Student: The target is an HMA domain-containing protein from Bacillota.

Target sequence: MKKVIVVAGMDNMPMGSAVLRILQGVSGVDKVKLKLEEESVVVEYGRGAITEDELCDAINEEGFEVVDIFDEG

Starting antibody Fv: VH: EVQLVQSGAEVKKPGSSVKVSCKASGGPLRRHGISWVRQAPGQGLEWMGAIFLLFDWTNYAQKFQGRVTITADESTSTAYMELSSLRSEDTAVYYCARARGLSLRPAYWGQGTLVTVSS VL: NFMLTQPHSVSESPGKTVTISCTRSSGIGKIRRVQWYQQRPGSAPTTVIYEDDERPSGVPDRFSGSIDSSSNSASLTISGLKTEDEADYYCQSLDYSLFVLVFGGGTKLTVL

Co-folded model of the target and the binder:
């Protein structure tokens, strides 16, 4: 599974690094890549390993705001 | 509800330094990018740099690297900009500006602080 | 970093519509997440548009923002012009490679 997560206001490297670190700590996540020009992160994870809601919750629980999630396409 | 109140106007000699303060209300200082922007008489807006306390991070425009220092005191909700080695072309109004959310992009502006550099 | 180019001045009559352009210099990067600021003489800037086309609370709906990807530009449109709209207008975008804010040169709007 490969998803794009848009995070409100993620326009700086320290914030990007924080979100990347949150997602890398989630069990079932294989790869994470920042796309700061799109204020987004691309997440690869195993089918059935974790849900979209669990990915978004991990970010939201740390005080960031997920504004969109969709398939990389 | 968000207010940014800056220190008063200053007159400085060439070669000296100035430190402008910006007291923020309407939320914790640490969760927003705070920028400093200046405007010389009759000129446009020029970004100088920013601080983001949550991430212990500062960034400066290349033009000001080595002359500007941006700091903040979370206990007083006050950000500071210090510009050293002042020249006549540093005569400008200096603004602080706070982002809307966890970002760098300005949404709320201080009233401005005139700094005049003259001999 | 890139530049944002605005016309030096624009003018239009009360009740009419004006559009102020903001063009990002040619290159790889695209204009995005544009802010627009209004500055009346002797006053601090205030935000009239954020995130390309969003209005802060208290900004009239006659102010609107848009992006034209083909020309790599943003536009501020003010309809139903009023004399109180006479001000300088600045666009602003972020350079995501350097994390610096880039302002346009500003546009003086005159309401005749």
């Amino acid at each position: 599974m490969k998803k794009v997560i848009v995070v409100a206001g993620m326009d700086n490297m320290p914030m990007g690094s924080a979100v990347l670190r949150i997602l890398q700590g989630v069990s079932g996540v294989d790869k994470v890549k920042l796309k700061l020009e799109e204020e987004s992160v691309v997440v690869e994870y195993g089918r059935g390993a974790i849900t979209e809601d669990e990915l978004c919750d991990a970010i939201n629980e740390e005080g960031f705001e997920v504004v969109d999630i969709f398939d990389e396409g | 509800e968000v207010q940014l109140v800056q220190s008063g106007a200053e007159v400085k000699k060439p070669g000296s330094s100035v430190k402008v303060s910006c007291k923020a209300s309407g939320g914790p200082l640490r969760r927003h990018g705070i920028s400093w922007v200046r405007q010389a008489p009759g000129q446009g807006l020029e970004w100088m740099g920013a601080i983001f306390l949550l991430f212990d991070w500062t960034n400066y425009a290349q033009k000001f690297q080595g002359r500007v220092t941006i700091t903040a005191d979370e206990s007083t909700s006050t950000a500071y900009m210090e510009l050293s080695s002042l020249r006549s072309e540093d005569t400008a109004v200096y603004y602080c500006a706070r982002a809307r959310g966890l970002s760098l992009r300005p949404a709320y502006w201080g009233q401005g602080t005139l700094v005049t550099v003259s001999s | 970093n890139f530049m944002l180019t605005q016309p030096h001045s624009v003018s239009e009559s009360p009740g009419k519509t004006v559009t102020i352009s903001c063009t990002r210099s040619s290159g790889i990067g695209k204009i995005r997440r544009v802010q627009w600021y209004q500055q009346r003489p002797g006053s601090a800037p205030t935000t009239v548009i954020y995130e390309d086309d969003e209005r802060p609370s208290g900004v009239p709906d006659r102010f609107s923002g848009s992006i034209d990807s083909s020309s790599n530009s943003a536009s501020l449109t003010i309809s139903g012009l009023k004399t109180e709209d006479e001000a300088d207008y600045y666009c602003q975008s972020l350079d995501y490679s350097l994390f610096v804010l880039v302002f346009g040169g500003g546009t003086k709007l005159t309401v005749l």

Tutor: Every structure and outcome here comes from prediction, not from measurement.

Student: The first step is VL F99D, numbering each chain sequentially. VL Phe99, in CDR-L3, rests against target Asp11, Asn12, Met13 and Leu36. In the model, does this replacement tighten or loosen the complex?

Tutor: It loosens the modelled complex greatly, so the starting design remains the reference, our best so far. No reliable pose emerges. Aspartate probably puts a charge where a nonpolar group is needed, and close to the target's acidic Asp11.

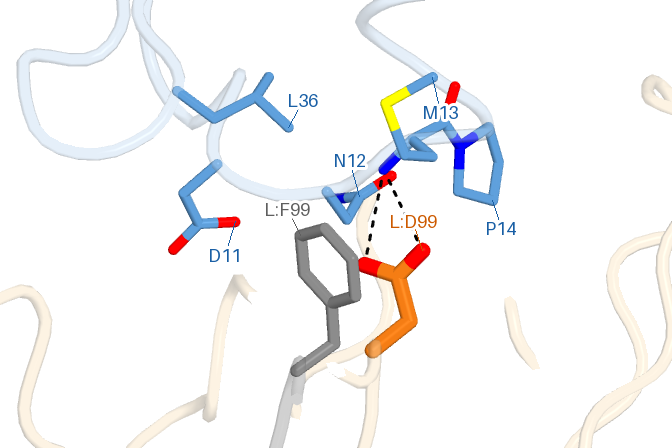
VL F99D is shown with the old side chain gray, the new one orange, and target Asp11, Asn12, Met13, Pro14 and Leu36 blue. Throughout, dashed lines are the polar contacts of just the one model drawn; a bond that most other predictions lack is treated as absent in the text.

Student: VH Leu104, in CDR-H3, touches target Asp11 and Asn12, and its backbone hydrogen-bonds to that aspartate. Which way does predicted affinity move with L104V?

Tutor: Sharply downward, with no dependable bound structure. Valine is shorter and branches next to the backbone, which might disturb both the packing and the hydrogen bond.

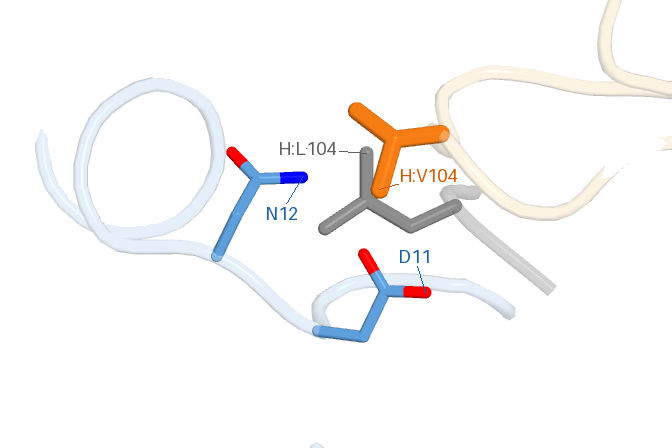
VH L104V is shown beside target Asp11 and Asn12.

Student: VL Tyr96, in CDR-L3, lies against target Asp11, Leu36, Glu37 and Glu39, hydrogen-bonding to the last. Does Y96K make the binder stick better?

Tutor: No, predicted binding is much worse, and the pose is uncertain. Lysine complements the acidic surroundings in charge, but presumably cannot replace the ring's broad contact surface.

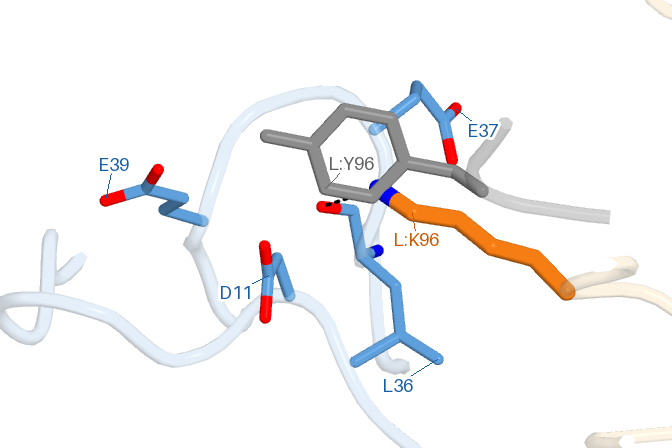
VL Y96K is shown with target Asp11, Leu36, Glu37 and Glu39.

Student: VL Y96R puts arginine in place of that same tyrosine. Up, down or flat for binding?

Tutor: Far down in the prediction, again without a trustworthy pose. Even a flat, hydrogen-bonding cation seems a poor substitute for the aromatic ring and its hydroxyl.

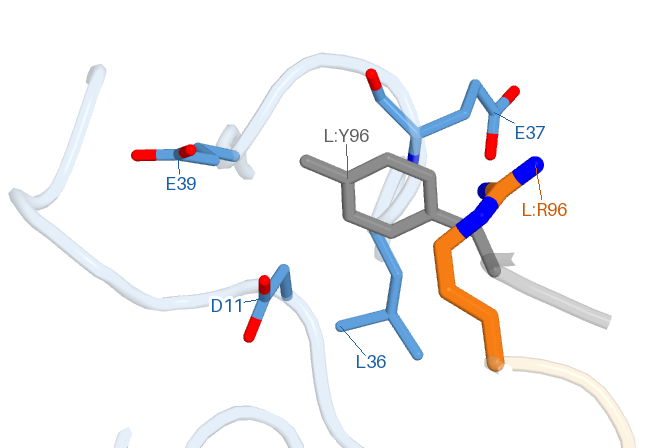
VL Y96R is shown with target Asp11, Leu36, Glu37 and Glu39.

Student: VH Trp57, in CDR-H2, sits against Pro14 in a target helix. Does W57M tighten or loosen the complex?

Tutor: The computed complex is much looser, and its geometry is unresolved. Proline rings often stack well on aromatic faces, and flexible methionine may fail because it offers no such face.

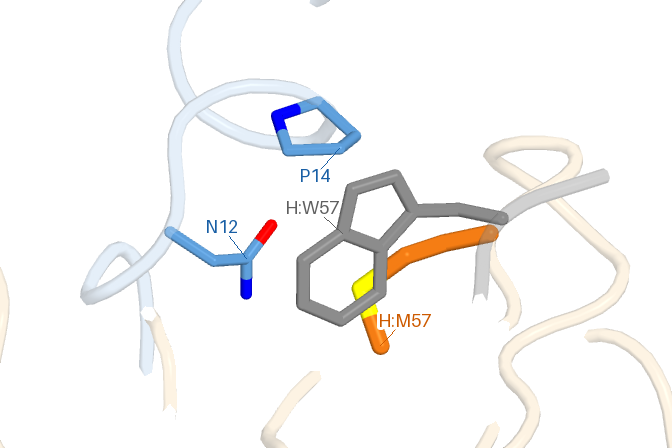
VH W57M appears beside target Asn12 and Pro14.

Student: VL Arg33, in CDR-L1, hydrogen-bonds to the backbone of target Glu38 and lies against target Glu39, forming a salt bridge. Where does affinity go with R33K?

Tutor: Predicted affinity falls steeply, and the binder cannot be placed reliably. Lysine keeps the charge, so arginine's reach and its spread of hydrogen-bond donors probably matter here.

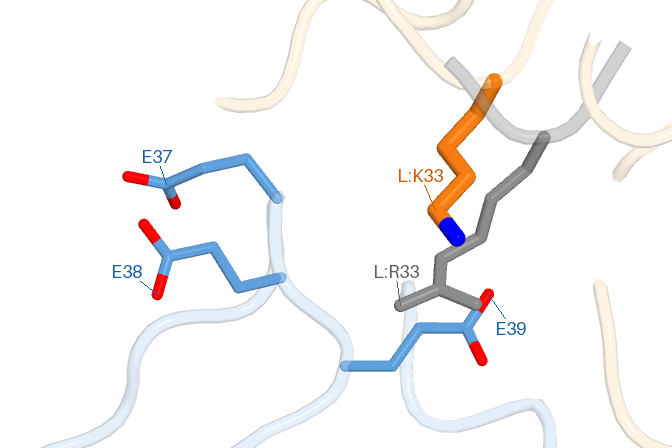
VL R33K appears with target Glu37, Glu38 and Glu39.

Student: Back to VH Leu104, with its packing against target Asp11 and Asn12 and its backbone hydrogen bond. Does L104I improve binding?

Tutor: No, binding is predicted to be far worse, with no convincing pose. Isoleucine matches leucine in size but branches early, like valine. That suggests shape matters here beyond hydrophobicity.

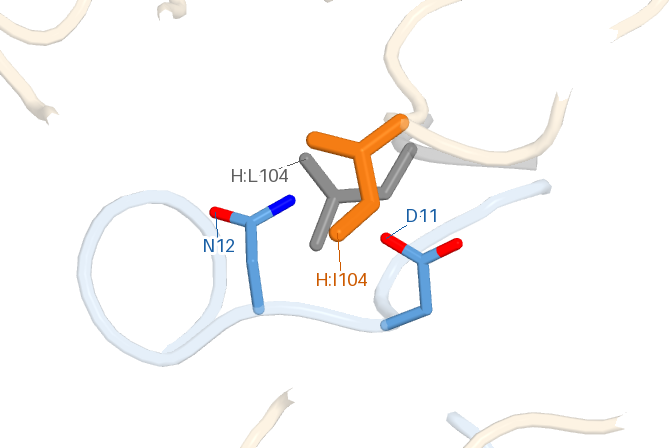
VH L104I is laid onto the reference's pose beside target Asp11 and Asn12.

Student: VH Arg105, in CDR-H3, forms salt bridges with target Asp11 and Glu39. Is binding up, down or flat with R105Y?

Tutor: Down, by a large predicted margin. The new contacts cannot be read with confidence, but neutral tyrosine cannot form salt bridges, and likely leaves those acidic loop residues less well compensated.

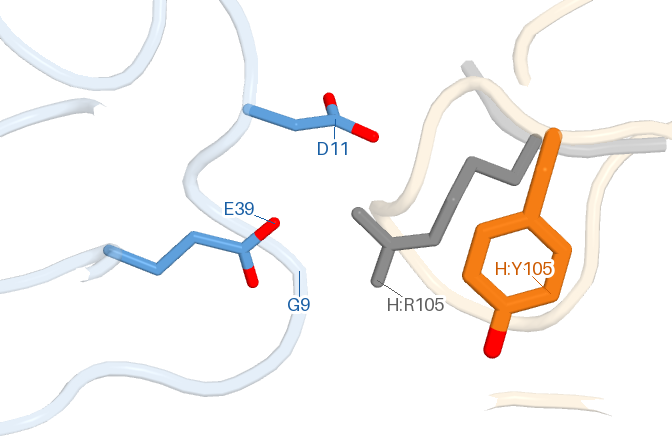
VH R105Y is laid onto the reference's pose with target Gly9, Asp11 and Glu39.

Student: VL F99I replaces the ring that touches target Asp11, Asn12, Met13 and Leu36. Is the complex tighter or looser?

Tutor: Neither; modelled binding is about the same, and the reference stays. VL Ile99 touches only target Asn12. The lost contacts would not suggest a tie, so perhaps a nonpolar occupant matters more than the ring itself.

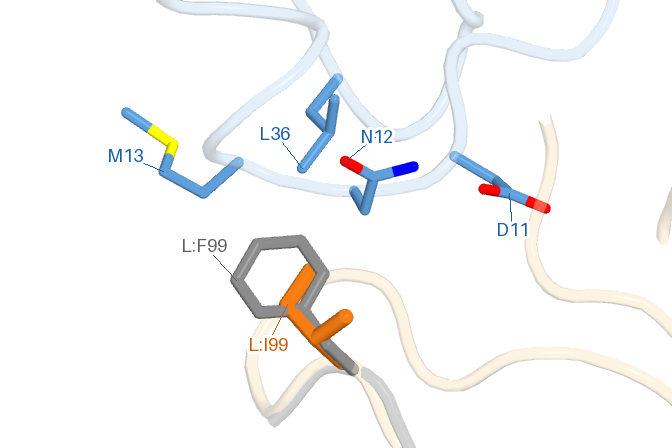
VL F99I is drawn with target Asp11, Asn12, Met13 and Leu36.

Student: VL F99Y adds a hydroxyl to that same phenylalanine ring. In which direction does affinity move?

Tutor: Strongly downward in the model, which finds no settled pose. The hydroxyl may be crowded or buried without a partner. With aspartate disfavored and isoleucine tolerated, this site appears to prefer a wholly nonpolar side chain.

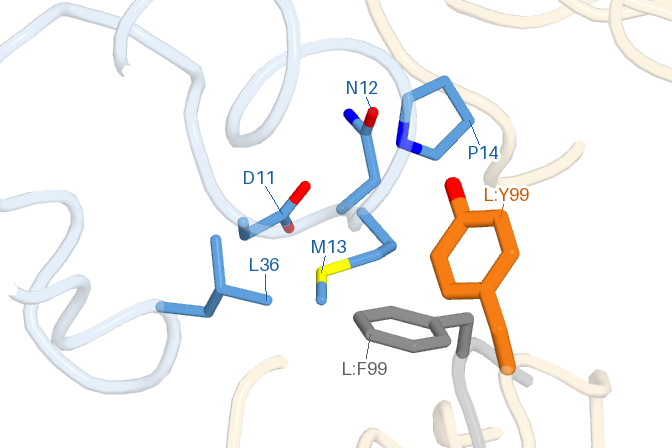
VL F99Y is drawn with target Asp11, Asn12, Met13, Pro14 and Leu36.

Student: VH W57F swaps the tryptophan against target Pro14 for another aromatic residue. Does the binder hold on better?

Tutor: No, its predicted hold is much weaker, and its placement is uncertain. Since both phenylalanine and methionine fall short, the position probably needs the larger indole ring specifically.

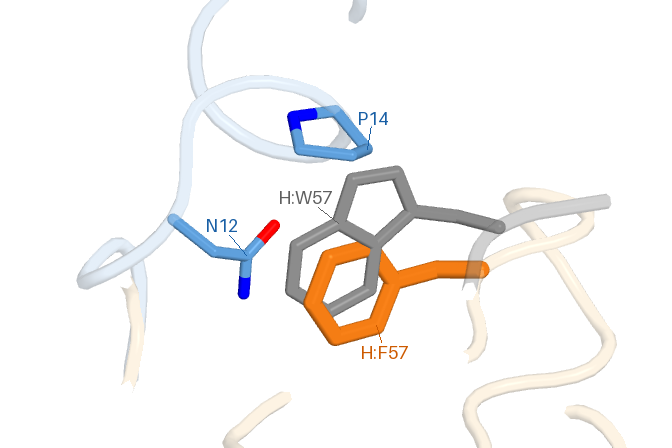
VH W57F is shown beside target Asn12 and Pro14.

Student: VH Phe52, in CDR-H2, presses against target Asn12. Up, down or flat with F52I?

Tutor: Up, and predicted binding rises a long way, so this becomes the reference. VH Ile52 only grazes target Asn12, while VH Trp57 now packs against that residue and VH Leu102 loses contact with target Met15. Removing the bulky ring may let the target loop settle against the tryptophan.

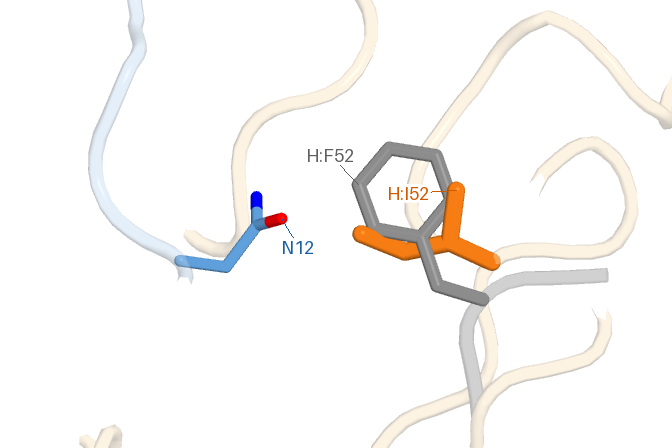
VH F52I is shown beside target Asn12.

Student: With VH F52I carried forward, VL Tyr96 still touches target Asp11, Leu36, Glu37 and Glu39. Does Y96V tighten or loosen this complex?

Tutor: It loosens the predicted complex severely. VL Val96 reaches only target Glu37, and the hydrogen bond to target Glu39 is gone. As with lysine and arginine, the likely problem is losing tyrosine's combination of a wide ring and a well-placed hydroxyl.

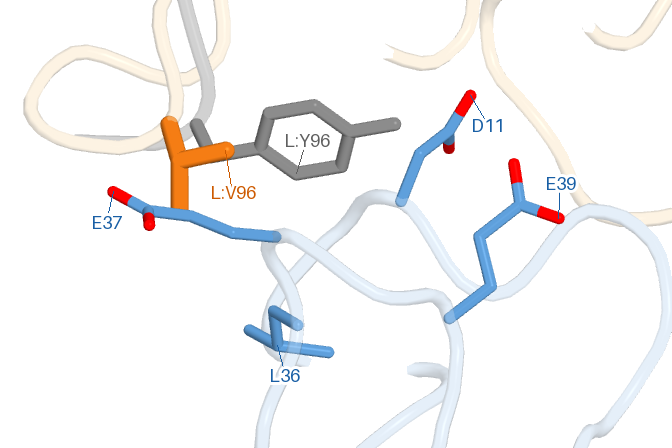
VL Y96V appears with target Asp11, Leu36, Glu37 and Glu39.

Student: VH Phe55, in CDR-H2, covers target Pro14, Met15 and Phe64. Which way does affinity go with F55V?

Tutor: Computed affinity drops a long way, with no reliable pose to inspect. Those target residues form a hydrophobic patch, and valine is probably too short to span it.

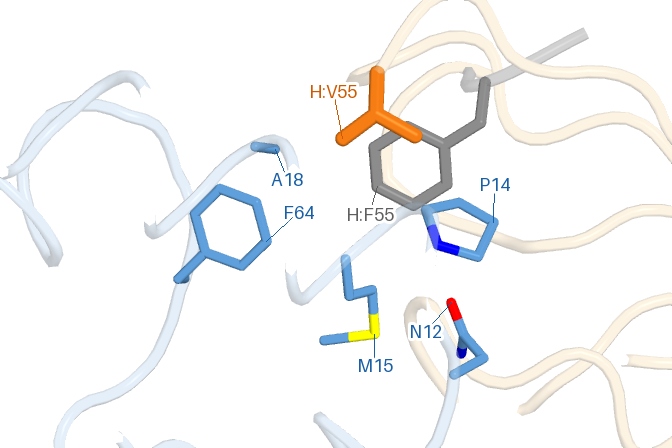
VH F55V appears with target Asn12, Pro14, Met15, Ala18 and Phe64.

Student: VL Leu94, in CDR-L3, rests against target Asp11. Does L94N make the binder stick better?

Tutor: Yes, predicted binding improves, and the reference now carries VL L94N along with VH F52I. VL Asn94 hydrogen-bonds to target Asp11. A small amide plausibly suits that carboxylate better than a hydrocarbon that shields it from water without offering a polar partner.

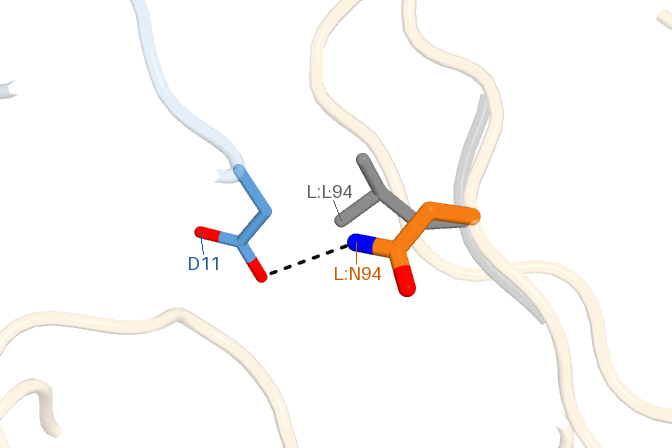
VL L94N is drawn beside target Asp11.

Student: VH F55L puts leucine where the ring meets target Pro14, Met15 and Phe64. Up, down or flat?

Tutor: Down; it is predicted to bind worse than the reference. VH Leu55 keeps target Pro14 and Met15 but loses target Phe64. Leucine seems to cover part of the patch, which would fit a milder setback than valine's.

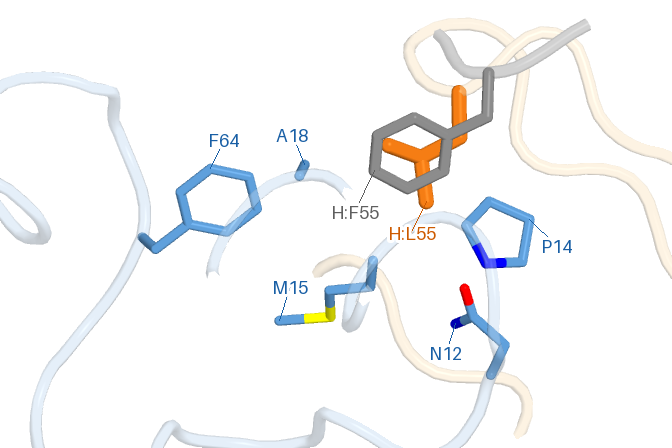
VH F55L is drawn with target Asn12, Pro14, Met15, Ala18 and Phe64.

Student: VL Ile28, in CDR-L1, makes no consistent contact with the target. Does I28N tighten or loosen the complex?

Tutor: Neither; the modelled complex is about as tight as before, and the replacement is not kept. VL Asn28 also lacks a lasting target contact, which probably explains why the change in polarity matters little.

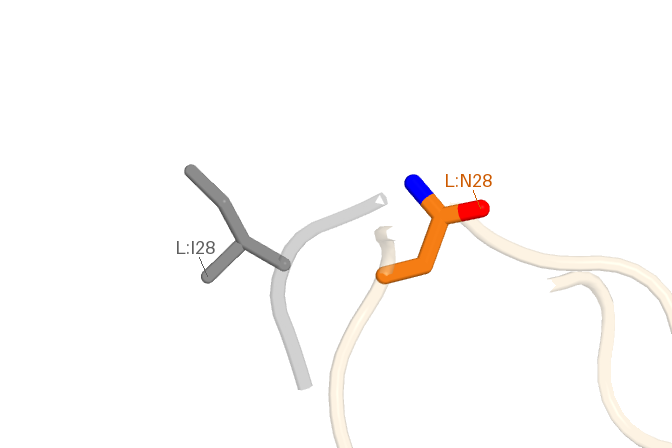
VL I28N is shown with no target residue near enough to draw.

Student: VL Asn94 hydrogen-bonds to target Asp11 in the reference. Where does affinity move with N94Y?

Tutor: Far downward, by prediction. VL Tyr94 lies against target Asp11 and hydrogen-bonds to its backbone, while VH Leu104 loses its packing on that residue. The large ring may gain its contacts at the expense of CDR-H3.

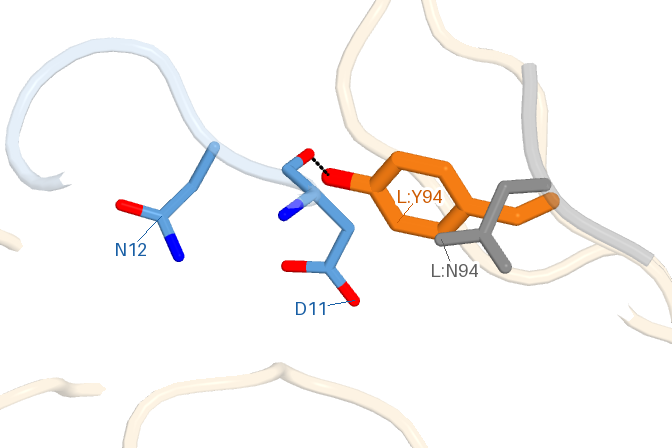
VL N94Y is shown beside target Asp11 and Asn12.

Student: Which design comes out best overall?

Tutor: The one carrying VH F52I/VL L94N. It is predicted to bind far better than the start, and its interface is modelled with confidence.

Final sequence: VH: EVQLVQSGAEVKKPGSSVKVSCKASGGPLRRHGISWVRQAPGQGLEWMGAIILLFDWTNYAQKFQGRVTITADESTSTAYMELSSLRSEDTAVYYCARARGLSLRPAYWGQGTLVTVSS VL: NFMLTQPHSVSESPGKTVTISCTRSSGIGKIRRVQWYQQRPGSAPTTVIYEDDERPSGVPDRFSGSIDSSSNSASLTISGLKTEDEADYYCQSNDYSLFVLVFGGGTKLTVL

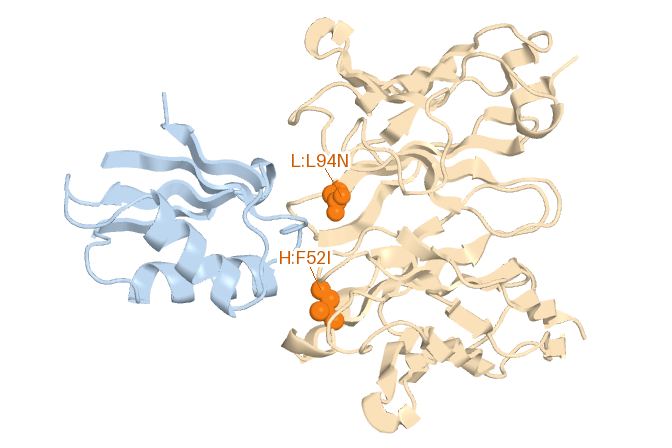
The whole final complex is shown with the target pale blue, the binder pale orange, and the side chains changed by VH F52I/VL L94N as orange spheres.

Student: What does this target want from a binder?

Tutor: The predictions favor closely fitted polar partners for its acidic residues. VH Arg105 bridges target Asp11 and Glu39, VL Arg33 reaches the backbone of target Glu38, and the small amide of VL Asn94 bonds to target Asp11. VL Tyr96 adds broad packing and a hydrogen bond to target Glu39.

Around the target's Asn12 loop and the adjoining helix, they favor nonpolar side chains of particular shapes. VH Phe55 spans target Pro14, Met15 and Phe64, VH Trp57 meets target Asn12 and Pro14, and VH Leu104 fits against target Asp11. Isoleucine is preferred to phenylalanine at VH 52, while either serves at VL 99.

The predictions argue against shrinking the aromatics at VH 55 and 57, early branching at VH 104, polar groups at VL 99 and a bulky ring at VL 94. They also disfavor giving up VH Arg105 or VL Arg33, or trading VL Tyr96 for a small side chain or a positive charge, however acidic the nearby target surface.